A site built largely from glycine-rich loops gives a binder few side chains to grip. This one, on ATPase P from Paenibacillus, presented exposed backbone beside a pair of cysteines, bordered by both acidic and basic residues. Nothing here was measured: the structures were computed, and every binding outcome was inferred from them.

Target sequence: MENKEVKIAIDGMGCKSCVAKIEKAVASVQGAEGTVDFGEKTALITAQDNSSSDEALDAIRKLGYGVSVLA

The starting design, a helical minibinder of 89 residues: SRRLERELYEVNNEIWEAMPEAFKELFHEINPRLFYVIDRKLREGRLSDDRQRELIRMLREIRRRLRRGGDPREALRSLRRILERVRAD

Computed backbone of the complex, before any changes:
């Protein structure tokens, strides 16, 4: 298992109700999962490769959130 | 400060909890736009502690009115006014 992990900052998360929406959008991408930390306004994206990772970040952006890669 | 930032989000989450179910979808149309601007300004260092305290006071008033059975449409209009105010800064 050679998954990639990307930590991102998310802008626009004003309340906890968005956590499930974001996690579902990431999970809809084949080979990707995401765990949101509402308190820190971050998420950890685990993906099988760079293509899946990029697609997951784009899925979050398509919901209307800002995404910046932290590490 | 980190404490003021956390309070800002906490009060906003309490507004969502106080919003009648029928109006929560409308809340989701305006609130992410508001917090997109707030989050960017915080990240860029363009939202002072004084401004954060002001926003918290405005949000607390919205929460108070909702908890007392106030009109959810007025609460949504107030959130839109806050968005426009933050954008203008």
């Amino acid at each position: 298992m050679e998954n990639k992990e990307v930590k991102i900052a998310i802008d626009g998360m004003g309340c906890k109700s968005c956590v499930a929406k974001i996690e579902k959008a990431v999970a809809s991408v084949q080979g990707a999962e995401g765990t949101v930390d509402f308190g820190e306004k971050t998420a950890l994206i685990t993906a099988q490769d760079n293509s899946s990772s990029d697609e997951a970040l784009d899925a979050i952006r398509k919901l209307g959130y800002g995404v910046s890669v932290l590490a | 400060s980190r404490r003021l930032e956390r309070e800002l989000y906490e009060v906003n989450n309490e507004i969502w909890e106080a919003m009648p179910e029928a109006f929560k979808e409308l809340f989701h149309e305006i609130n992410p736009r508001l917090f997109y601007v707030i989050d960017r300004k915080l990240r860029e260092g363009r939202l002072s502690d004084d401004r954060q305290r002001e926003l918290i006071r405005m949000l607390r008033e919205i929460r108070r009115r909702l908890r007392r059975g106030g009109d959810p449409r007025e609460a949504l209009r107030s959130l839109r006014r806050i968005l426009e105010r933050v954008r203008a800064d």

Each mutant was compared with the parent sequence, meaning the best design up to that point.

The first mutant combined histidine in place of Asn12, methionine in place of Phe27 and histidine in place of Pro32, and was a poorer predicted binder. Asn12, on the binder's first helix, had hydrogen-bonded to the backbone of target Gly14, while Phe27 and Pro32, on the second, had grazed target Cys15 and Gly12, respectively. The mutant could not be placed reliably on the target, and no single swap could be blamed.

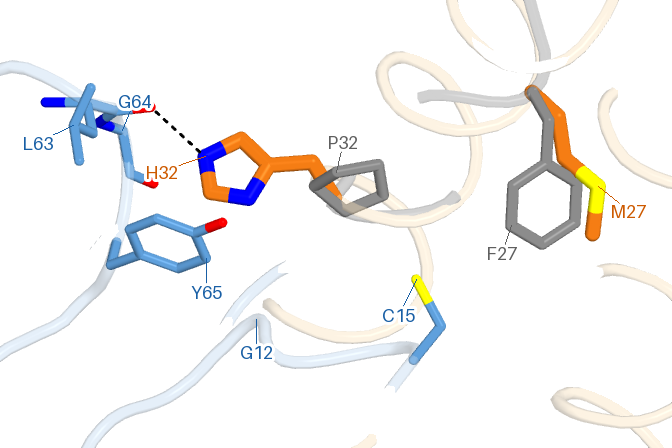
Histidine in place of Pro32 and methionine in place of Phe27 near target Gly12, Cys15 and Tyr65, with old side chains gray, new ones orange and target residues blue. Each close-up shows one of several predicted models, with close polar atoms joined by dashes; a bond that most other predictions lack is treated as absent in the text.

Histidine in place of Phe35, on the second helix, was expected to hurt. The phenyl ring had lain against target Gly12 and Gly14, and with histidine the binding geometry became uncertain. Glycines leave a flat stretch of backbone exposed, which a nonpolar ring probably covered better than a smaller, polar one.

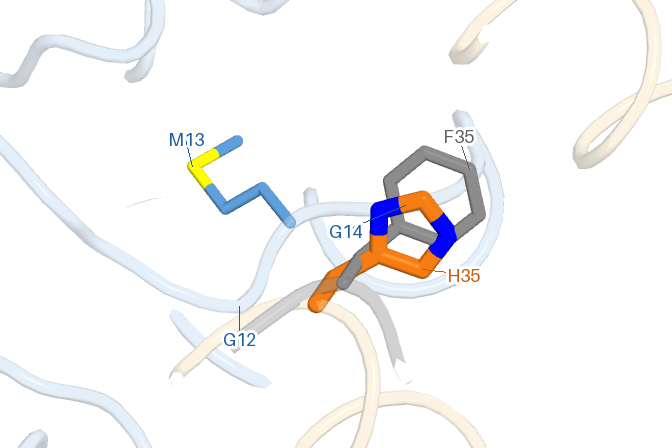
Histidine in place of Phe35, beside target Gly12, Met13 and Gly14.

Arginine in place of Tyr9, on the first helix, gave a better predicted binder. Tyrosine had rested on target Gly14 and Lys41. Arginine hydrogen-bonded to the backbone of target Met13 and lay against Phe38 and Lys41, while binder Glu5 gained a salt bridge to that lysine. These gains apparently outweighed the repulsion between arginine and lysine, and the swap was carried forward.

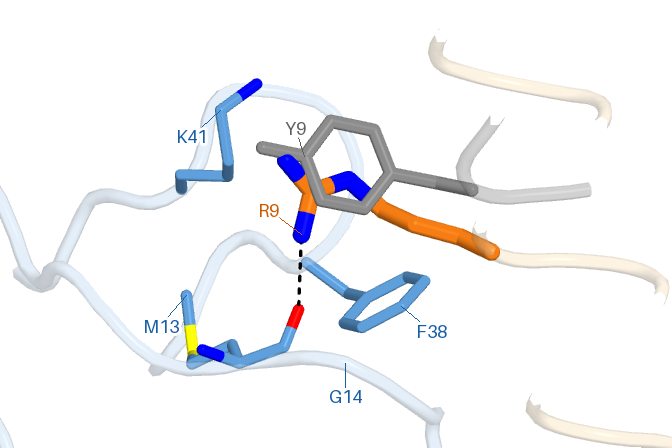
Arginine in place of Tyr9, among target Met13, Gly14, Phe38 and Lys41.

Lysine in place of Tyr36, on the second helix, was expected to help. It kept the tyrosine's contacts with target Asp11 and Gly66 and also reached Tyr65. A flexible, positive side chain plausibly suited a spot where binder Asp39 sat close to the equally negative target Asp11. Lys36 joined Arg9 in the parent sequence.

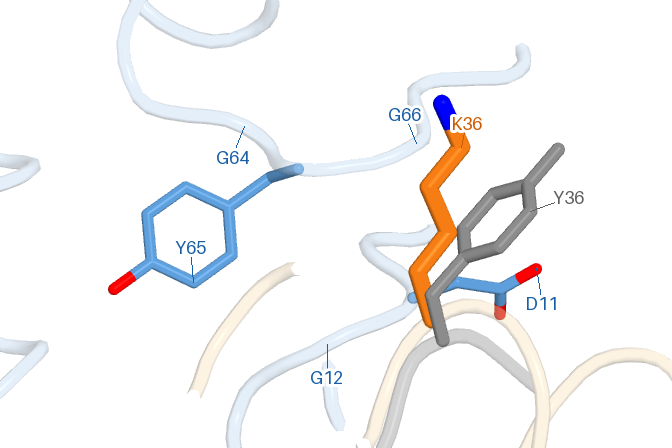
Lysine in place of Tyr36, near target Asp11, Tyr65 and Gly66.

Tyrosine in place of Arg9, a reversion, made a poorer predicted binder. The ring returned to target Gly14 and Lys41, and the hydrogen bond to the Met13 backbone disappeared. Arginine was thus preferred with either tyrosine or lysine at binder position 36, and it stayed.

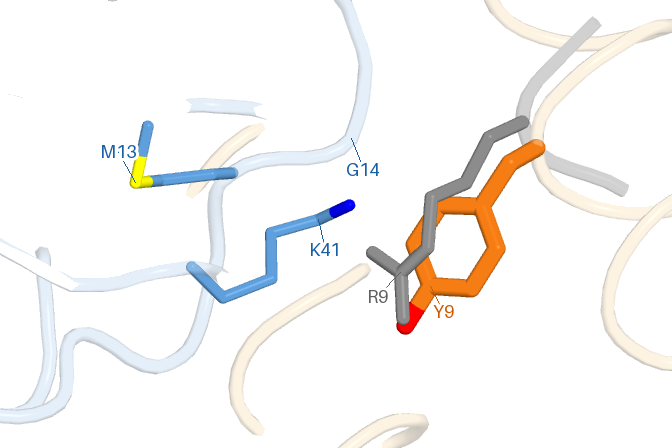
Tyrosine in place of Arg9, beside target Met13, Gly14 and Lys41.

With isoleucine in place of His28, on the second helix, the mutant was a poorer predicted binder. Histidine had hydrogen-bonded to target Ser17 and touched both Ser17 and Lys21. Isoleucine, whose side chain cannot form hydrogen bonds, retained only the Lys21 contact, and binder Glu25 lost its salt bridge to that lysine. Either loss might have mattered.

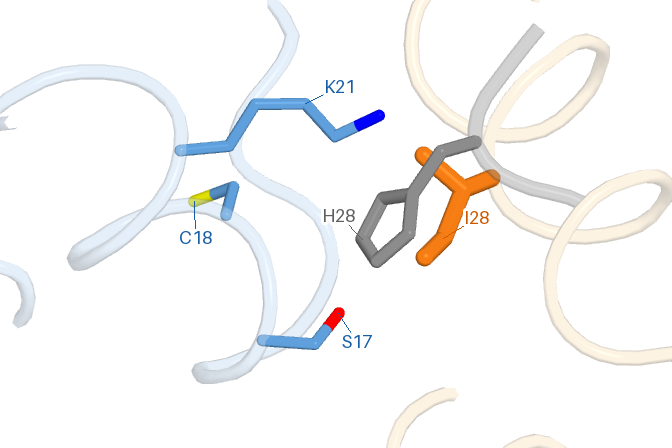
Isoleucine in place of His28, facing target Ser17, Cys18 and Lys21.

Threonine in place of Glu25, on the same helix, left predicted binding about the same and was not adopted. The salt bridge to target Lys21 vanished, and threonine found no lasting partner. That ion pair therefore seemed dispensable, and an unlikely explanation for the isoleucine result.

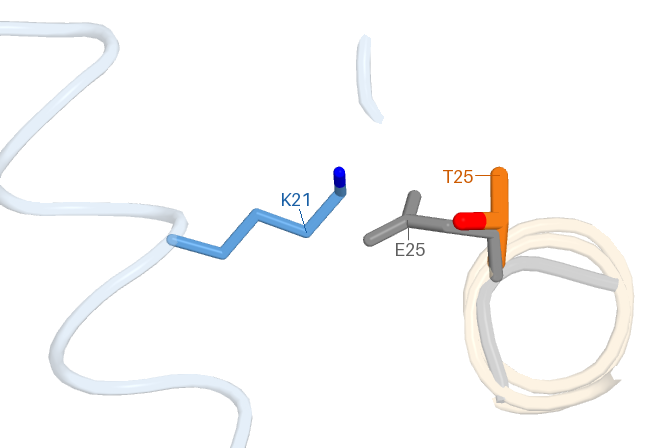
Threonine in place of Glu25, near target Lys21.

Glycine in place of Asn12 was expected to hurt. The hydrogen bond to the backbone of target Gly14 gave way to faint contact with Gly14 and Cys15. Losing that bond was a likely cost, although glycine also tends to loosen helices.

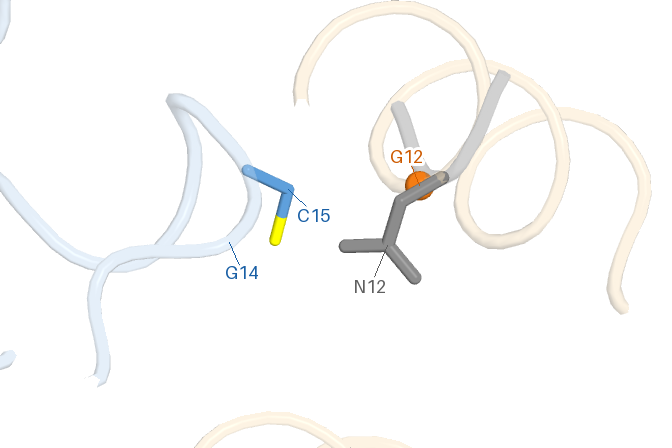
Glycine in place of Asn12, beside target Gly14 and Cys15.

Glutamine in place of Pro32 produced a better predicted binder, which became the parent sequence. Proline had by now settled against target Gly64 and Tyr65; glutamine kept those contacts and added a hydrogen bond to the backbone of Leu63. Elsewhere, binder Lys36 gained a hydrogen bond to the target's Gly64 backbone, while binder His28 lost touch with Ser17 and Lys21. A closer fit around target Gly64 seemed to more than repay that loss.

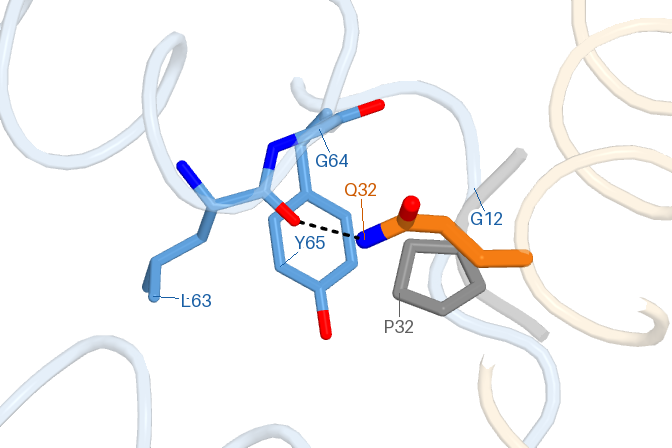
Glutamine in place of Pro32, near target Leu63, Gly64 and Tyr65.

Phenylalanine in place of Gln32 yielded a far poorer predicted binder. The ring still lay against target Gly64 and Tyr65, but the hydrogen bond to Leu63 was gone. The contacts alone hardly explained so large a drop, and the rigid ring may have been too bulky here.

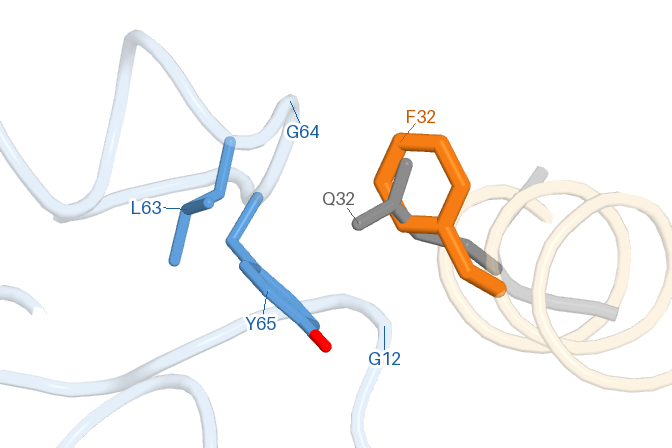
Phenylalanine in place of Gln32, near target Leu63, Gly64 and Tyr65.

Leucine in place of Asn31, on the second helix, was expected to hurt badly. Asparagine had only brushed target Gly14 and Cys15, yet the mutant had no dependable modelled complex. Such light contact did not account for the effect; perhaps a compact polar residue was needed beside the loop backbone, or to shape the binder itself.

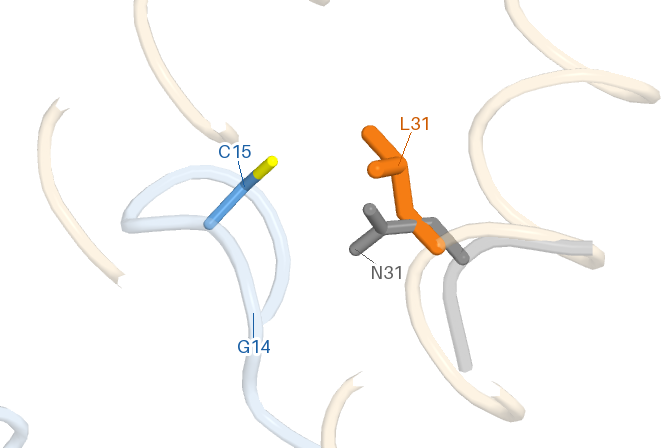
Leucine in place of Asn31, with the mutant laid onto the parent's pose near target Gly14 and Cys15.

The mutant with aspartate in place of Gln32 was a much poorer predicted binder. Where glutamine had engaged target Leu63, Gly64 and Tyr65, no clear arrangement emerged. A short, negative side chain would probably be costly to strip of water and press against backbone carbonyls.

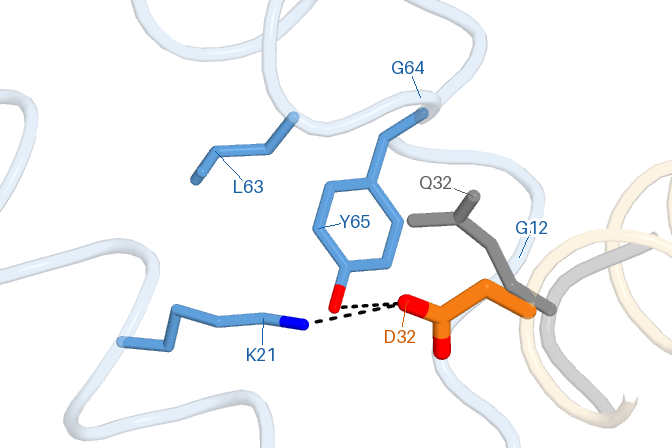
Aspartate in place of Gln32, with target Lys21, Leu63, Gly64 and Tyr65.

Alanine in place of Leu42, on the second helix, was expected to make little difference. Neither residue kept any regular contact with the target, which fitted the neutral result. The parent sequence retained leucine.

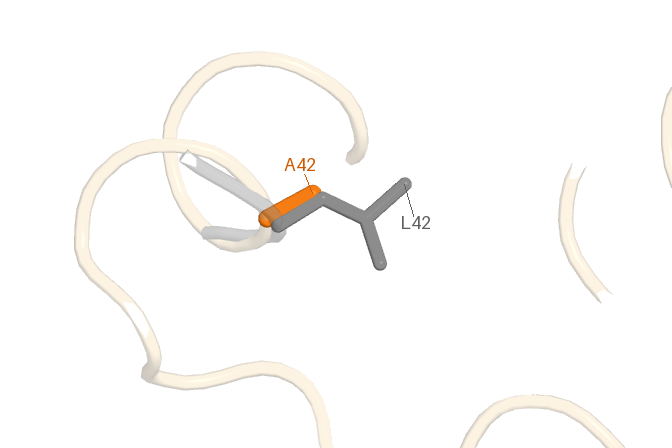
Alanine in place of Leu42, with no target residue near enough to draw.

Asparagine in place of Glu25 gave a comparable predicted binder and was not kept. Like threonine, it gave up the salt bridge to target Lys21 without replacing it. Ion pairs exposed to water often contribute little, which may have been the case here.

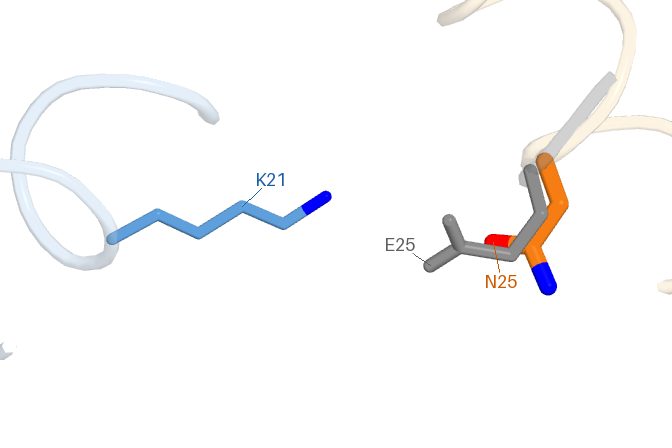
Asparagine in place of Glu25, near target Lys21.

Alanine in place of Lys36 was expected to hurt. Lysine had lain against target Asp11 and hydrogen-bonded to the Gly64 backbone, whereas alanine scarcely reached Asp11 and Gly12. Since lysine had also beaten tyrosine, the position appeared to reward length combined with positive charge.

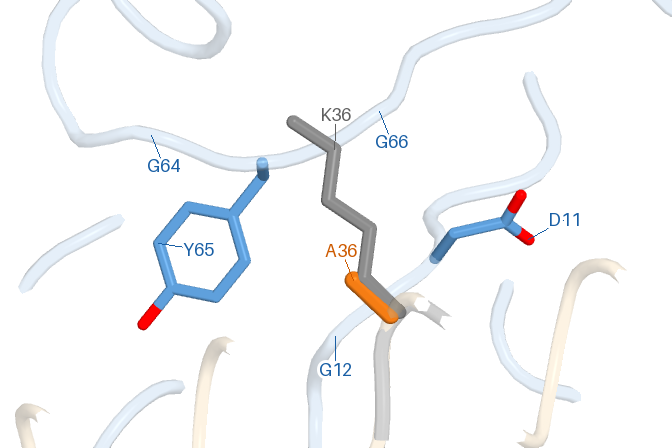
Alanine in place of Lys36, near target Asp11, Gly12 and Gly64.

A mutant carrying glutamate in place of Trp16, valine in place of Gln32 and glutamate in place of Arg77 was a better predicted binder, and all three swaps were kept. On the first helix, tryptophan had covered target Cys15 and Ser17; glutamate stayed against Cys15 and hydrogen-bonded to Ser17, a natural pairing of carboxylate and serine. Valine held on to target Gly64 and Tyr65 without bonding to Leu63, so that bond was not essential in this setting. Position 77, on the fourth helix, had no persistent target contact before or after. Binder His28 also regained target Lys21, and binder Lys36 regained Tyr65. None of these swaps was tested alone, so the credit could not be divided.

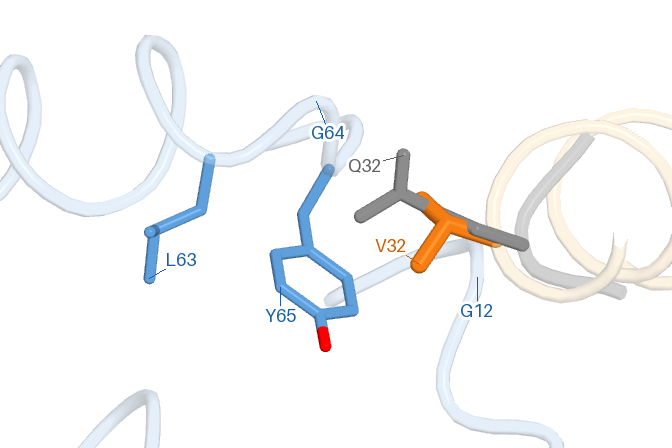
Valine in place of Gln32, near target Gly12, Leu63, Gly64 and Tyr65.

That mutant was the best overall and a far better predicted binder than the start, with a confidently modelled interface. Its new residues were Arg9, Glu16, Val32, Lys36 and Glu77.

Final sequence: SRRLERELREVNNEIEEAMPEAFKELFHEINVRLFKVIDRKLREGRLSDDRQRELIRMLREIRRRLRRGGDPREALESLRRILERVRAD

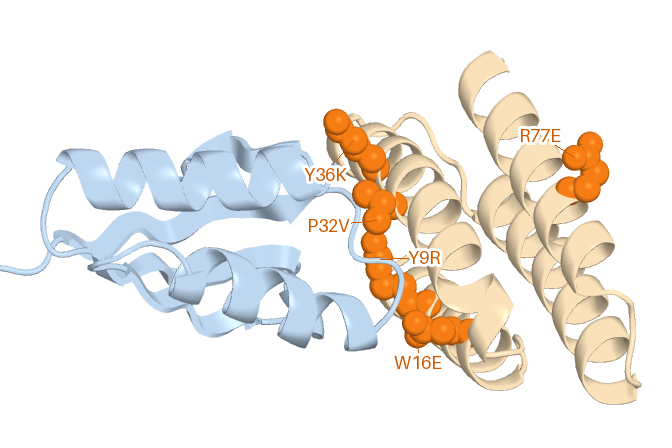
The whole final complex, with the target pale blue, the binder pale orange and side chains that differ from the start as orange spheres.

The predictions favored a binder that met the target's exposed backbone with hydrogen bonds and close-fitting side chains. On the first helix, that meant a long arginine at position 9 reaching target Met13, and Asn12 bonding to Gly14. On the second, it meant a nonpolar ring at 35 over target Gly12 and Gly14, a long positive residue at 36 beside Asp11, and polar residues at 28 and 31. Position 32 suited an uncharged side chain of modest size against target Gly64 and Tyr65: glutamine helped on its own, while valine, like Glu16, was supported only in combination.

Other contacts in the final model were never tested directly. Binder Asn13 and Asp39 bonded to the backbone of target Lys16 and Gly12, and salt bridges joined binder Arg2 to Glu40, binder Glu5 and Asp39 to Lys41, and binder Arg43 to Asp11.

Positions 25 and 42 tolerated the swaps tried. The predictions disfavored tyrosine at 9, glycine at 12, isoleucine at 28, histidine at 35 and alanine or tyrosine at 36, and weighed most heavily against leucine at 31 and phenylalanine or aspartate at 32.